# Designing a minibinder for a DUF5753 protein

The target is a DUF5753 domain-containing protein from Pseudonocardiales.

Target sequence: MPGILQTGEYARALLQRSGTVPDNEIEDRVAARLARQSLFSRDHPARFTFYLHEFVLRLPVGGPAVMSDQLHHLLRMAMRPYLTLRVVPATFGAHAGSAGSFTLMEFAEFKPVAYLESETSSLFLEKPVETAAYQHVLAALAESTLREGESRELIATLATELYADREDHDDRA

Starting binder sequence: MSEEEKEELEKFVKNAKKLVEGAFIASDNPSLLFDNIDELDAVLEFIDENKDELFELFEKTGSSSALLEYIILTMVEGDPAQ

Structure prediction before any mutation:
Amino acid sequence: MPGILQTGEYARALLQRSGTVPDNEIEDRVAARLARQSLFSRDHPARFTFYLHEFVLRLPVGGPAVMSDQLHHLLRMAMRPYLTLRVVPATFGAHAGSAGSFTLMEFAEFKPVAYLESETSSLFLEKPVETAAYQHVLAALAESTLREGESRELIATLATELYADREDHDDRA
Amino acid sequence: MSEEEKEELEKFVKNAKKLVEGAFIASDNPSLLFDNIDELDAVLEFIDENKDELFELFEKTGSSSALLEYIILTMVEGDPAQ
Repeated sequence: MPGILQTGEYARALLQRSGTVPDNEIEDRVAARLARQSLFSRDHPARFTFYLHEFVLRLPVGGPAVMSDQLHHLLRMAMRPYLTLRVVPATFGAHAGSAGSFTLMEFAEFKPVAYLESETSSLFLEKPVETAAYQHVLAALAESTLREGESRELIATLATELYADREDHDDRA
Repeated sequence: MSEEEKEELEKFVKNAKKLVEGAFIASDNPSLLFDNIDELDAVLEFIDENKDELFELFEKTGSSSALLEYIILTMVEGDPAQ
């Protein structure tokens, strides 16, 4: 789950389980992730397309209540005109993007840049052969990934089928 | 400075800021690039304050990674090239 799409409780649960973040730094890291969303409110927001694998949505980070809130948050984010959210279905099988997460940045005046991150390093790839490889990955994803409407339907279905132990027994704030 | 040169510089500044913002959004580990939004804002201000030097560097190198490296190194040392 890209950090910019995470709720505070989802981010906290993920960071607590990572083993690489000291306990006394978790709340600051959560706050930093949440503050990143203010970029969507700034002048001239970029256009974002997120391809999320279905398995990311099925991994119960923080338990059913946290995941339900996270999936509903995705549905709210998907209503923004500058944001496209598409789910890579589990039935898709092996695809060009299976090797790991990446971000491709495209500009009016700059060459494309692919950004990759590990636990200890970041990598900016800008050679034409490298960025063309990631552009081919995104083209393949665009052809075979669920469309926006289908993706929202699947997210809503997963929120209900996997994470709703919520009947009318409401005792939560 | 000609109007054409001003326009090219403005386009450069806009795209350089988008590069930095894109990297900030894409990074989930603040220890690798930026700790927080205040550091992002400091970098955006640095771009505005040093746009002529950064534009010259970018024209010479054609490299977004060289641009980012220069910005980070210069801000850490506190001694930007004039």

All the structures and binding outcomes here come from computation, and none has been measured.

## Candidate 1

L32I/G62S/S63P gives a poorer predicted binder than the starting design. In the binder's central loop, I32 keeps leucine's contacts with the target's E117, T120 and S121 and adds S122. The loop before helix 3, however, gives up hydrogen bonds from position 62 to the target's K111 and from position 63 to its E126, and the pose shifts. Losing glycine's flexibility and serine's hydroxyl may be the cost, so the starting design remains the running best.

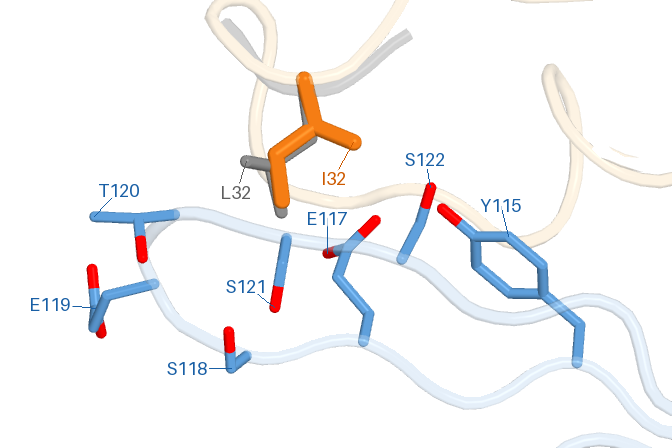
L32I near the target's E117, T120, S121 and S122, with the old side chain gray, the new one orange and target residues blue. Here and below, any dashes link polar atoms that lie close in one sampled model; some don't hold up in repeat predictions, and the text doesn't count them.

## Candidate 2

With F24Y/L68E, predicted affinity decreases. The binder's F24, in helix 1, had rested against the target's R36 and L39, and L68, in helix 3, against its F124. The variant cannot be placed reliably, so its contacts are unknown, but both changes bring polar groups to nonpolar contacts, which may be unfavorable.

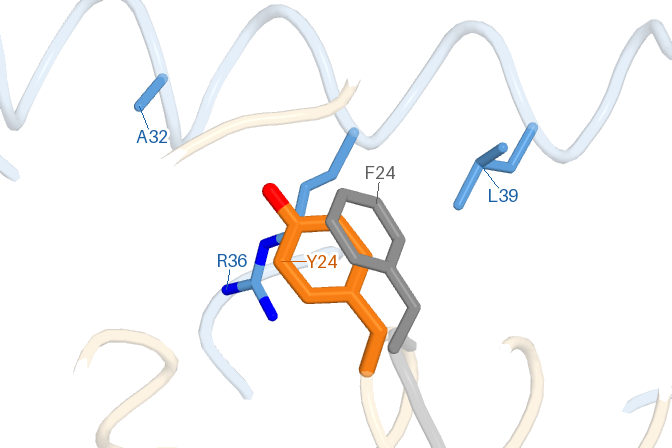
F24Y with the target's A32, R36 and L39.

## Candidate 3

I25L/A26V/L33Y is a poorer predicted binder. At the end of helix 1, L25 still touches the target's I4, L39 and F48 but loses a backbone hydrogen bond to its R36. V26 meets the target's T103 and Y115 as alanine did, while Y33, in the loop, adds a hydrogen bond to its S122. Valine is bulkier and less suited to helices than alanine, a possible cost that these contacts cannot confirm.

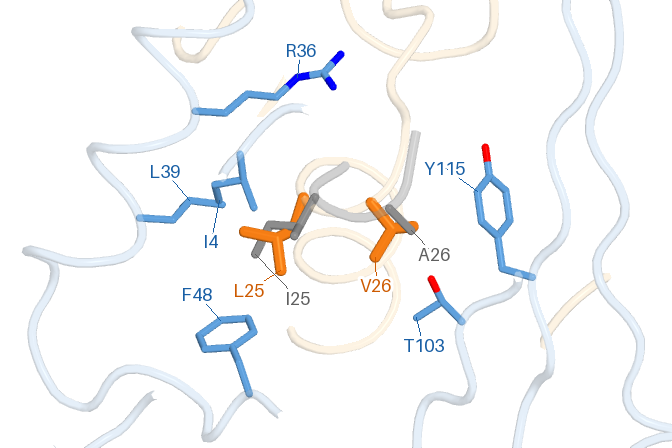
I25L/A26V with the target's I4, R36, L39, F48, T103 and Y115.

## Candidate 4

Predicted affinity decreases with N15L/G22E/D28E. In the central loop, D28 had a salt bridge with the target's R36 and a hydrogen bond to the backbone of its G3. Glutamate loses both despite having the same charge, perhaps because it is too long. In helix 1, E22 gains contact with the target's M105 and F107, but L15 loses its E109, and the binder's K11 and F12 slip off that same target loop.

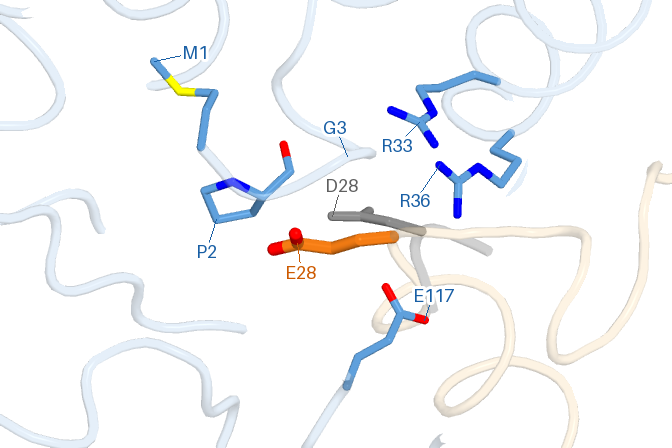
D28E with the target's P2, G3, R33, R36 and E117.

## Candidate 5

K11R/L32D/I37T leaves predicted affinity about the same, and the starting design stays. R11, in helix 1, forms a salt bridge with the target's E109, and T37, in helix 2, touches its A35 in place of R42. D32 makes no lasting contact. Either the gains offset the losses, or leucine's contacts at position 32 matter little.

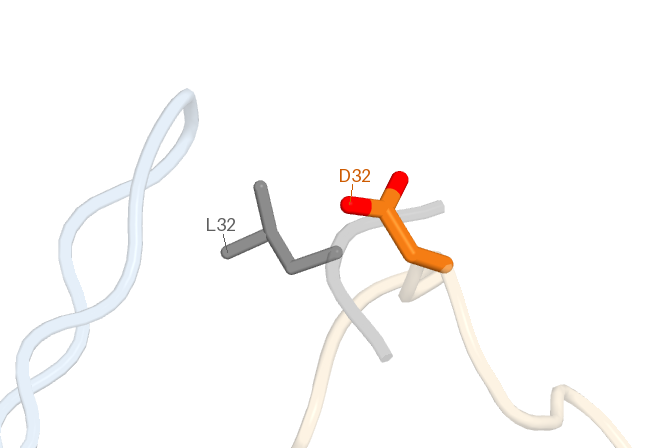
L32D, with the old binder overlaid on the new pose and no target residue near enough to draw.

## Candidate 6

N29R/P30D/S64P is about as good a predicted binder as the running best and is not kept. In the central loop, R29 hydrogen-bonds to the target's S122 but loses the bond to its E119, while D30 stays against the target's R29. At the start of helix 3, P64 trades a backbone hydrogen bond to the target's E126 for contact with its F110, K111 and V113. These exchanges may roughly cancel.

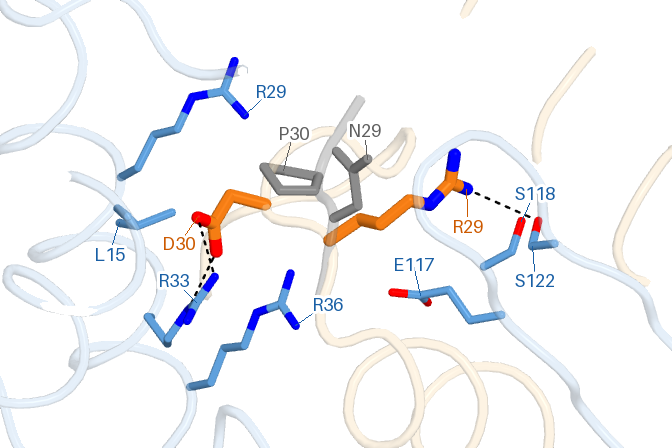
N29R/P30D with the target's R29, R36, E117 and S122.

## Candidate 7

With K11N/A16W/D28N, predicted affinity decreases sharply. There is no dependable pose to inspect. N11 removes a positive charge beside the target's E109, and N28 removes the negative charge that paired with its R36. W16 puts a large ring in helix 1, where alanine only grazed the target's F110. Any of these could be responsible.

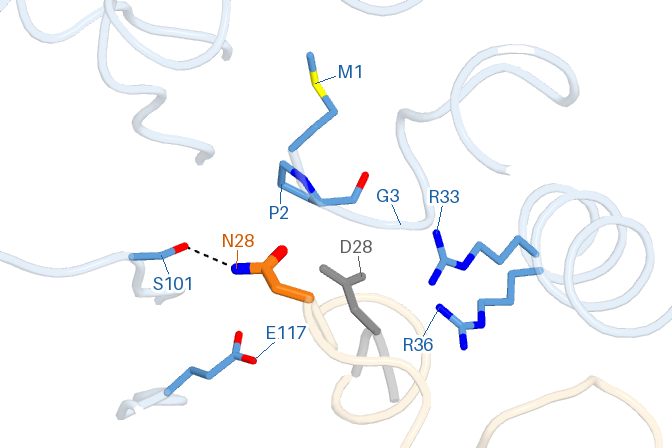
D28N with the target's G3, R33, R36 and E117.

## Candidate 8

I25A/L32R is a better predicted binder and becomes the running best. A25 keeps only the target's F48, giving up I4, L39 and the backbone bond to R36, and R32 has no persistent partner. Nearby, the binder's F24 gains contact with the target's A35, and S27 gains a hydrogen bond to its R36 while losing one to E117. The binder's N15 also bonds to the backbone of the target's E109. A smaller residue at 25 may let helix 1 settle differently, though the changed residues' own contacts do not explain the gain.

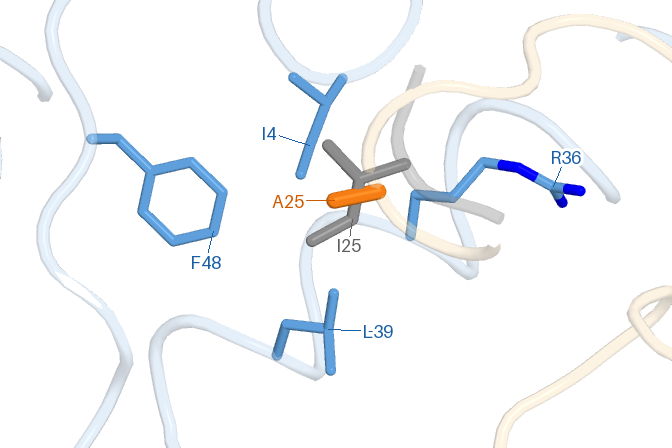
I25A with the target's I4, R36, L39 and F48.

## Candidate 9

Predicted affinity increases with D35M/S65V, and both changes carry forward. In helix 3, V65 loses serine's side-chain hydrogen bond to the target's E126, but keeps the backbone bond and now lies against its F124. Valine plausibly suits that aromatic neighbor better. M35, like the aspartate before it, only brushes the target helix around A32 and R36, although removing its charge could also contribute.

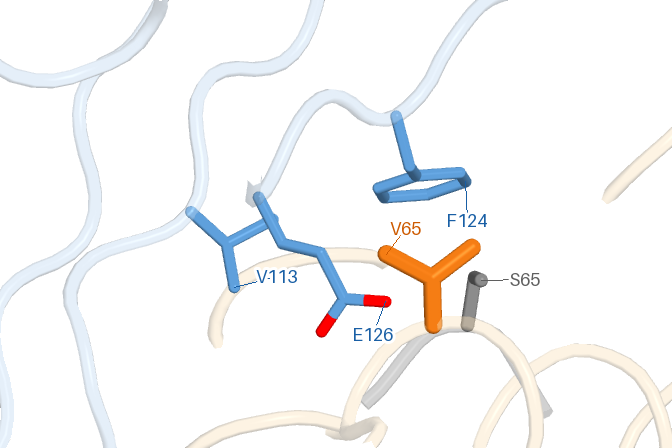
S65V with the target's V113, F124 and E126.

## Candidate 10

F24Y/A26K makes a much poorer predicted binder. Y24 stays against the target's R36 and L39 and adds a hydrogen bond to the backbone of its A35. K26 keeps the target's Y115 but loses T103, and the binder's D28 loses its bond to the target's G3. A long, charged side chain may fit badly where alanine sat against the target's strands, though tyrosine has now appeared in two setbacks.

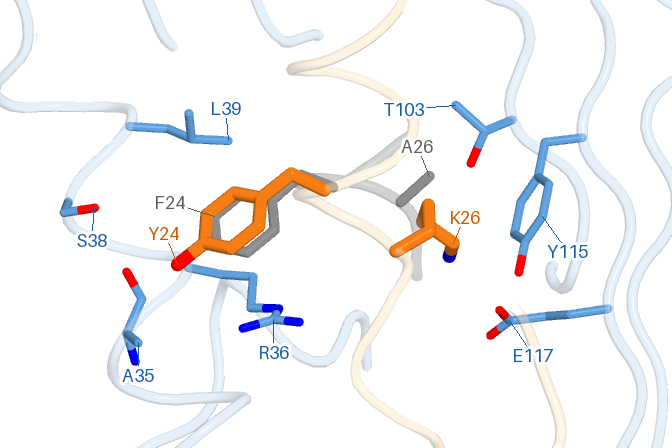
F24Y/A26K with the target's A35, R36, L39, T103 and Y115.

## Candidate 11

Predicted affinity decreases steeply with A26K/L68A. This time K26 touches the target's F102, T103 and Y115 and hydrogen-bonds to its S101. A68 still meets the target's F124, with less side chain to offer. Farther along the interface, the binder's N15 loses its backbone partners, the target's A108 and E109. Lysine may be accommodated only at the expense of other contacts, so its added reach need not help.

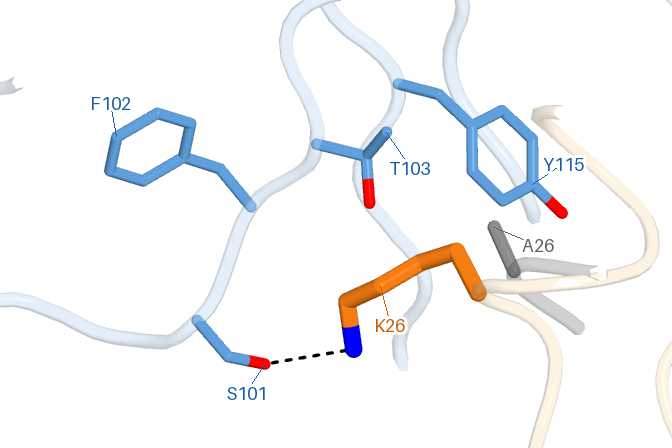
A26K with the target's S101, F102, T103 and Y115.

## Candidate 12

P30E/D38K/F58Y yields a better predicted binder, the new running best. In the central loop, E30 leaves the target's A32 and hydrogen-bonds to its S122, while the binder's N29 gains contacts with the target's S118 and E119. Replacing proline may free the loop to make them. In helix 2, Y58 keeps phenylalanine's contact with the target's F110, and position 38 stays out of steady contact. Their shares in the gain are unknown.

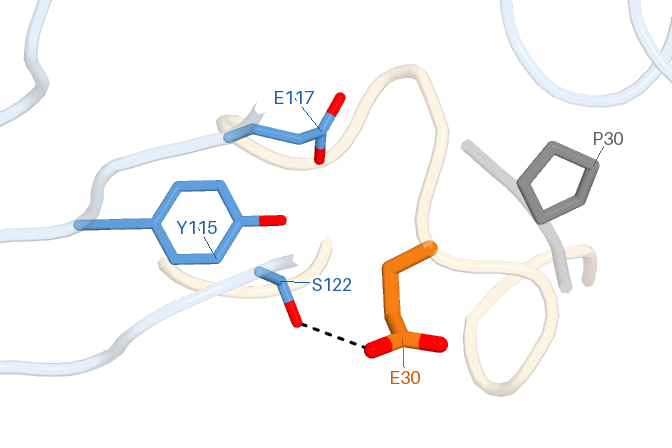
P30E with the target's Y115, E117 and S122, the old binder overlaid on the new pose.

## Candidate 13

With A26S/V65P, predicted affinity decreases by a wide margin. S26 keeps alanine's contacts and adds a hydrogen bond to the target's T103. P65 still touches the target's V113, F124 and E126, but the backbone bond to E126 disappears, consistent with proline having no amide hydrogen to donate. That loss is a plausible cause, as is placing a hydroxyl at position 26.

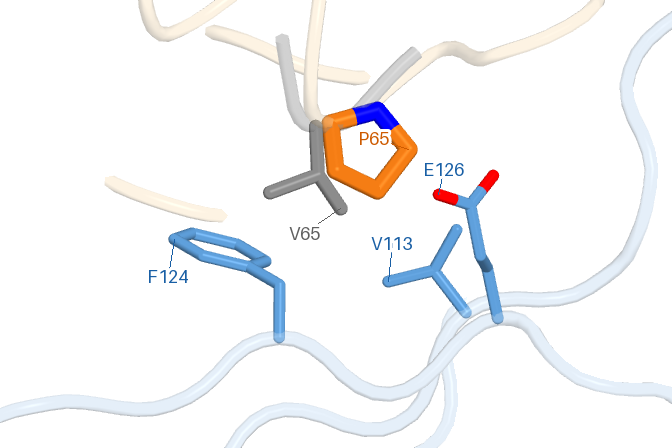
V65P with the target's V113, F124 and E126.

## Candidate 14

A26P/S64L is a far poorer predicted binder. Its placement is too uncertain to give contacts. Proline could distort the end of helix 1, where A26 met the target's T103 and Y115. Leucine might crowd the start of helix 3, where S64 touched the target's F110 and bonded through its backbone to E126.

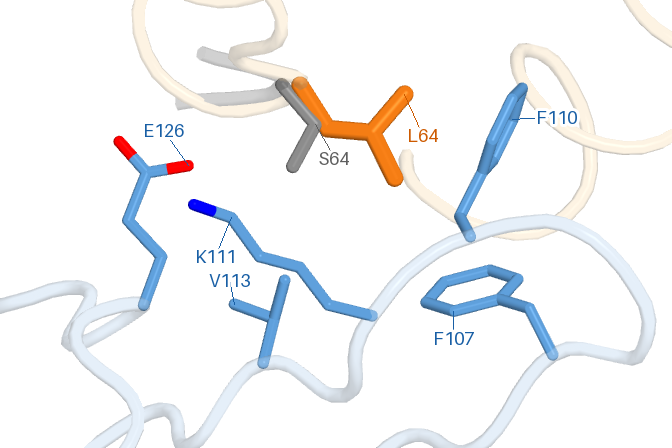
S64L with the target's F110, K111, V113 and E126.

## Candidate 15

Predicted affinity increases with K18A/I37P/S64P, which becomes the running best. P64 again exchanges the bond to the target's E126 for a seat against its F110, K111 and V113. In helix 1, A18 keeps the target's F107 but loses a hydrogen bond to the backbone of its H44. In helix 2, P37 keeps the target's S38 and lets go of R42. The prolines may stabilize their helices, but S64P also appeared in the neutral candidate 6, so it cannot take sole credit.

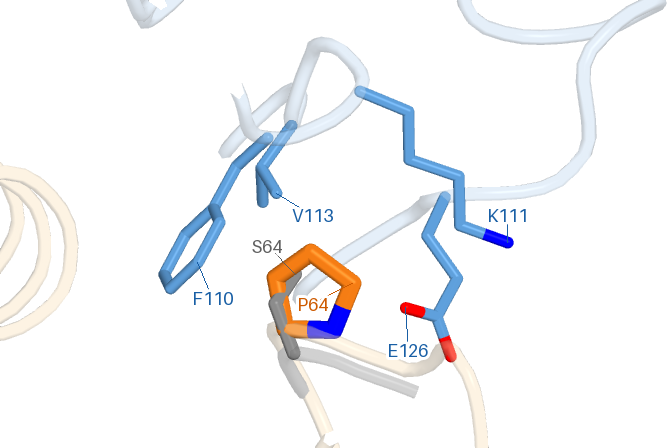
S64P with the target's F110, K111, V113 and E126.

## What this target wants

Candidate 15 is the overall best, a far better predicted binder than the start, with a confidently modelled interface. It carries K18A/I25A/P30E/L32R/D35M/I37P/D38K/F58Y/S64P/S65V.

Final binder sequence: MSEEEKEELEKFVKNAKALVEGAFAASDNESRLFMNPKELDAVLEFIDENKDELFELYEKTGSPVALLEYIILTMVEGDPAQ

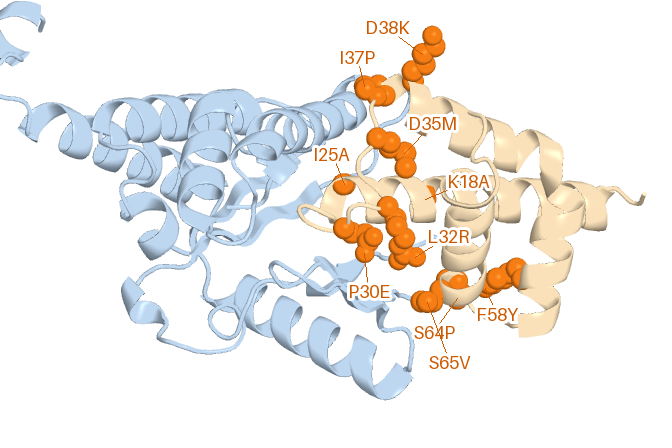
The final complex, with the target pale blue, the binder pale orange and side chains that differ from the start as orange spheres.

No change was tested alone, so the lessons rest on patterns. The predictions favor small side chains at the end of helix 1, with A25 against the target's F48 and A26 against its T103 and Y115. Every candidate that replaced A26 fared worse, as did both with tyrosine at 24, where phenylalanine lies against the target's R36 and L39.

In the central loop, the predictions favor polar residues: S27 bonding to the target's R36, D28 to its G3, N29 to its R33 and E117, and E30 to its S122. Position 32 appears not to need a hydrophobic contact. At the edges, the binder's N15 bonds to the target's backbone from A108 to F110, and the acidic E21 and D41 pair with its R42.

The target's F107, F110, V113 and F124 are best covered by nonpolar or aromatic side chains, supplied by the binder's F12, L19, Y58, P64, V65, L67 and L68. Proline suits 64 in these predictions, while 65 seems to need a backbone that can still bond to the target's E126.

The predictions argue against replacing A26, lengthening or neutralizing D28, shrinking or charging L68, and putting proline at 65. They also caution against trusting a new hydrogen bond, since Y24, K26 and S26 each made one in a much poorer predicted binder.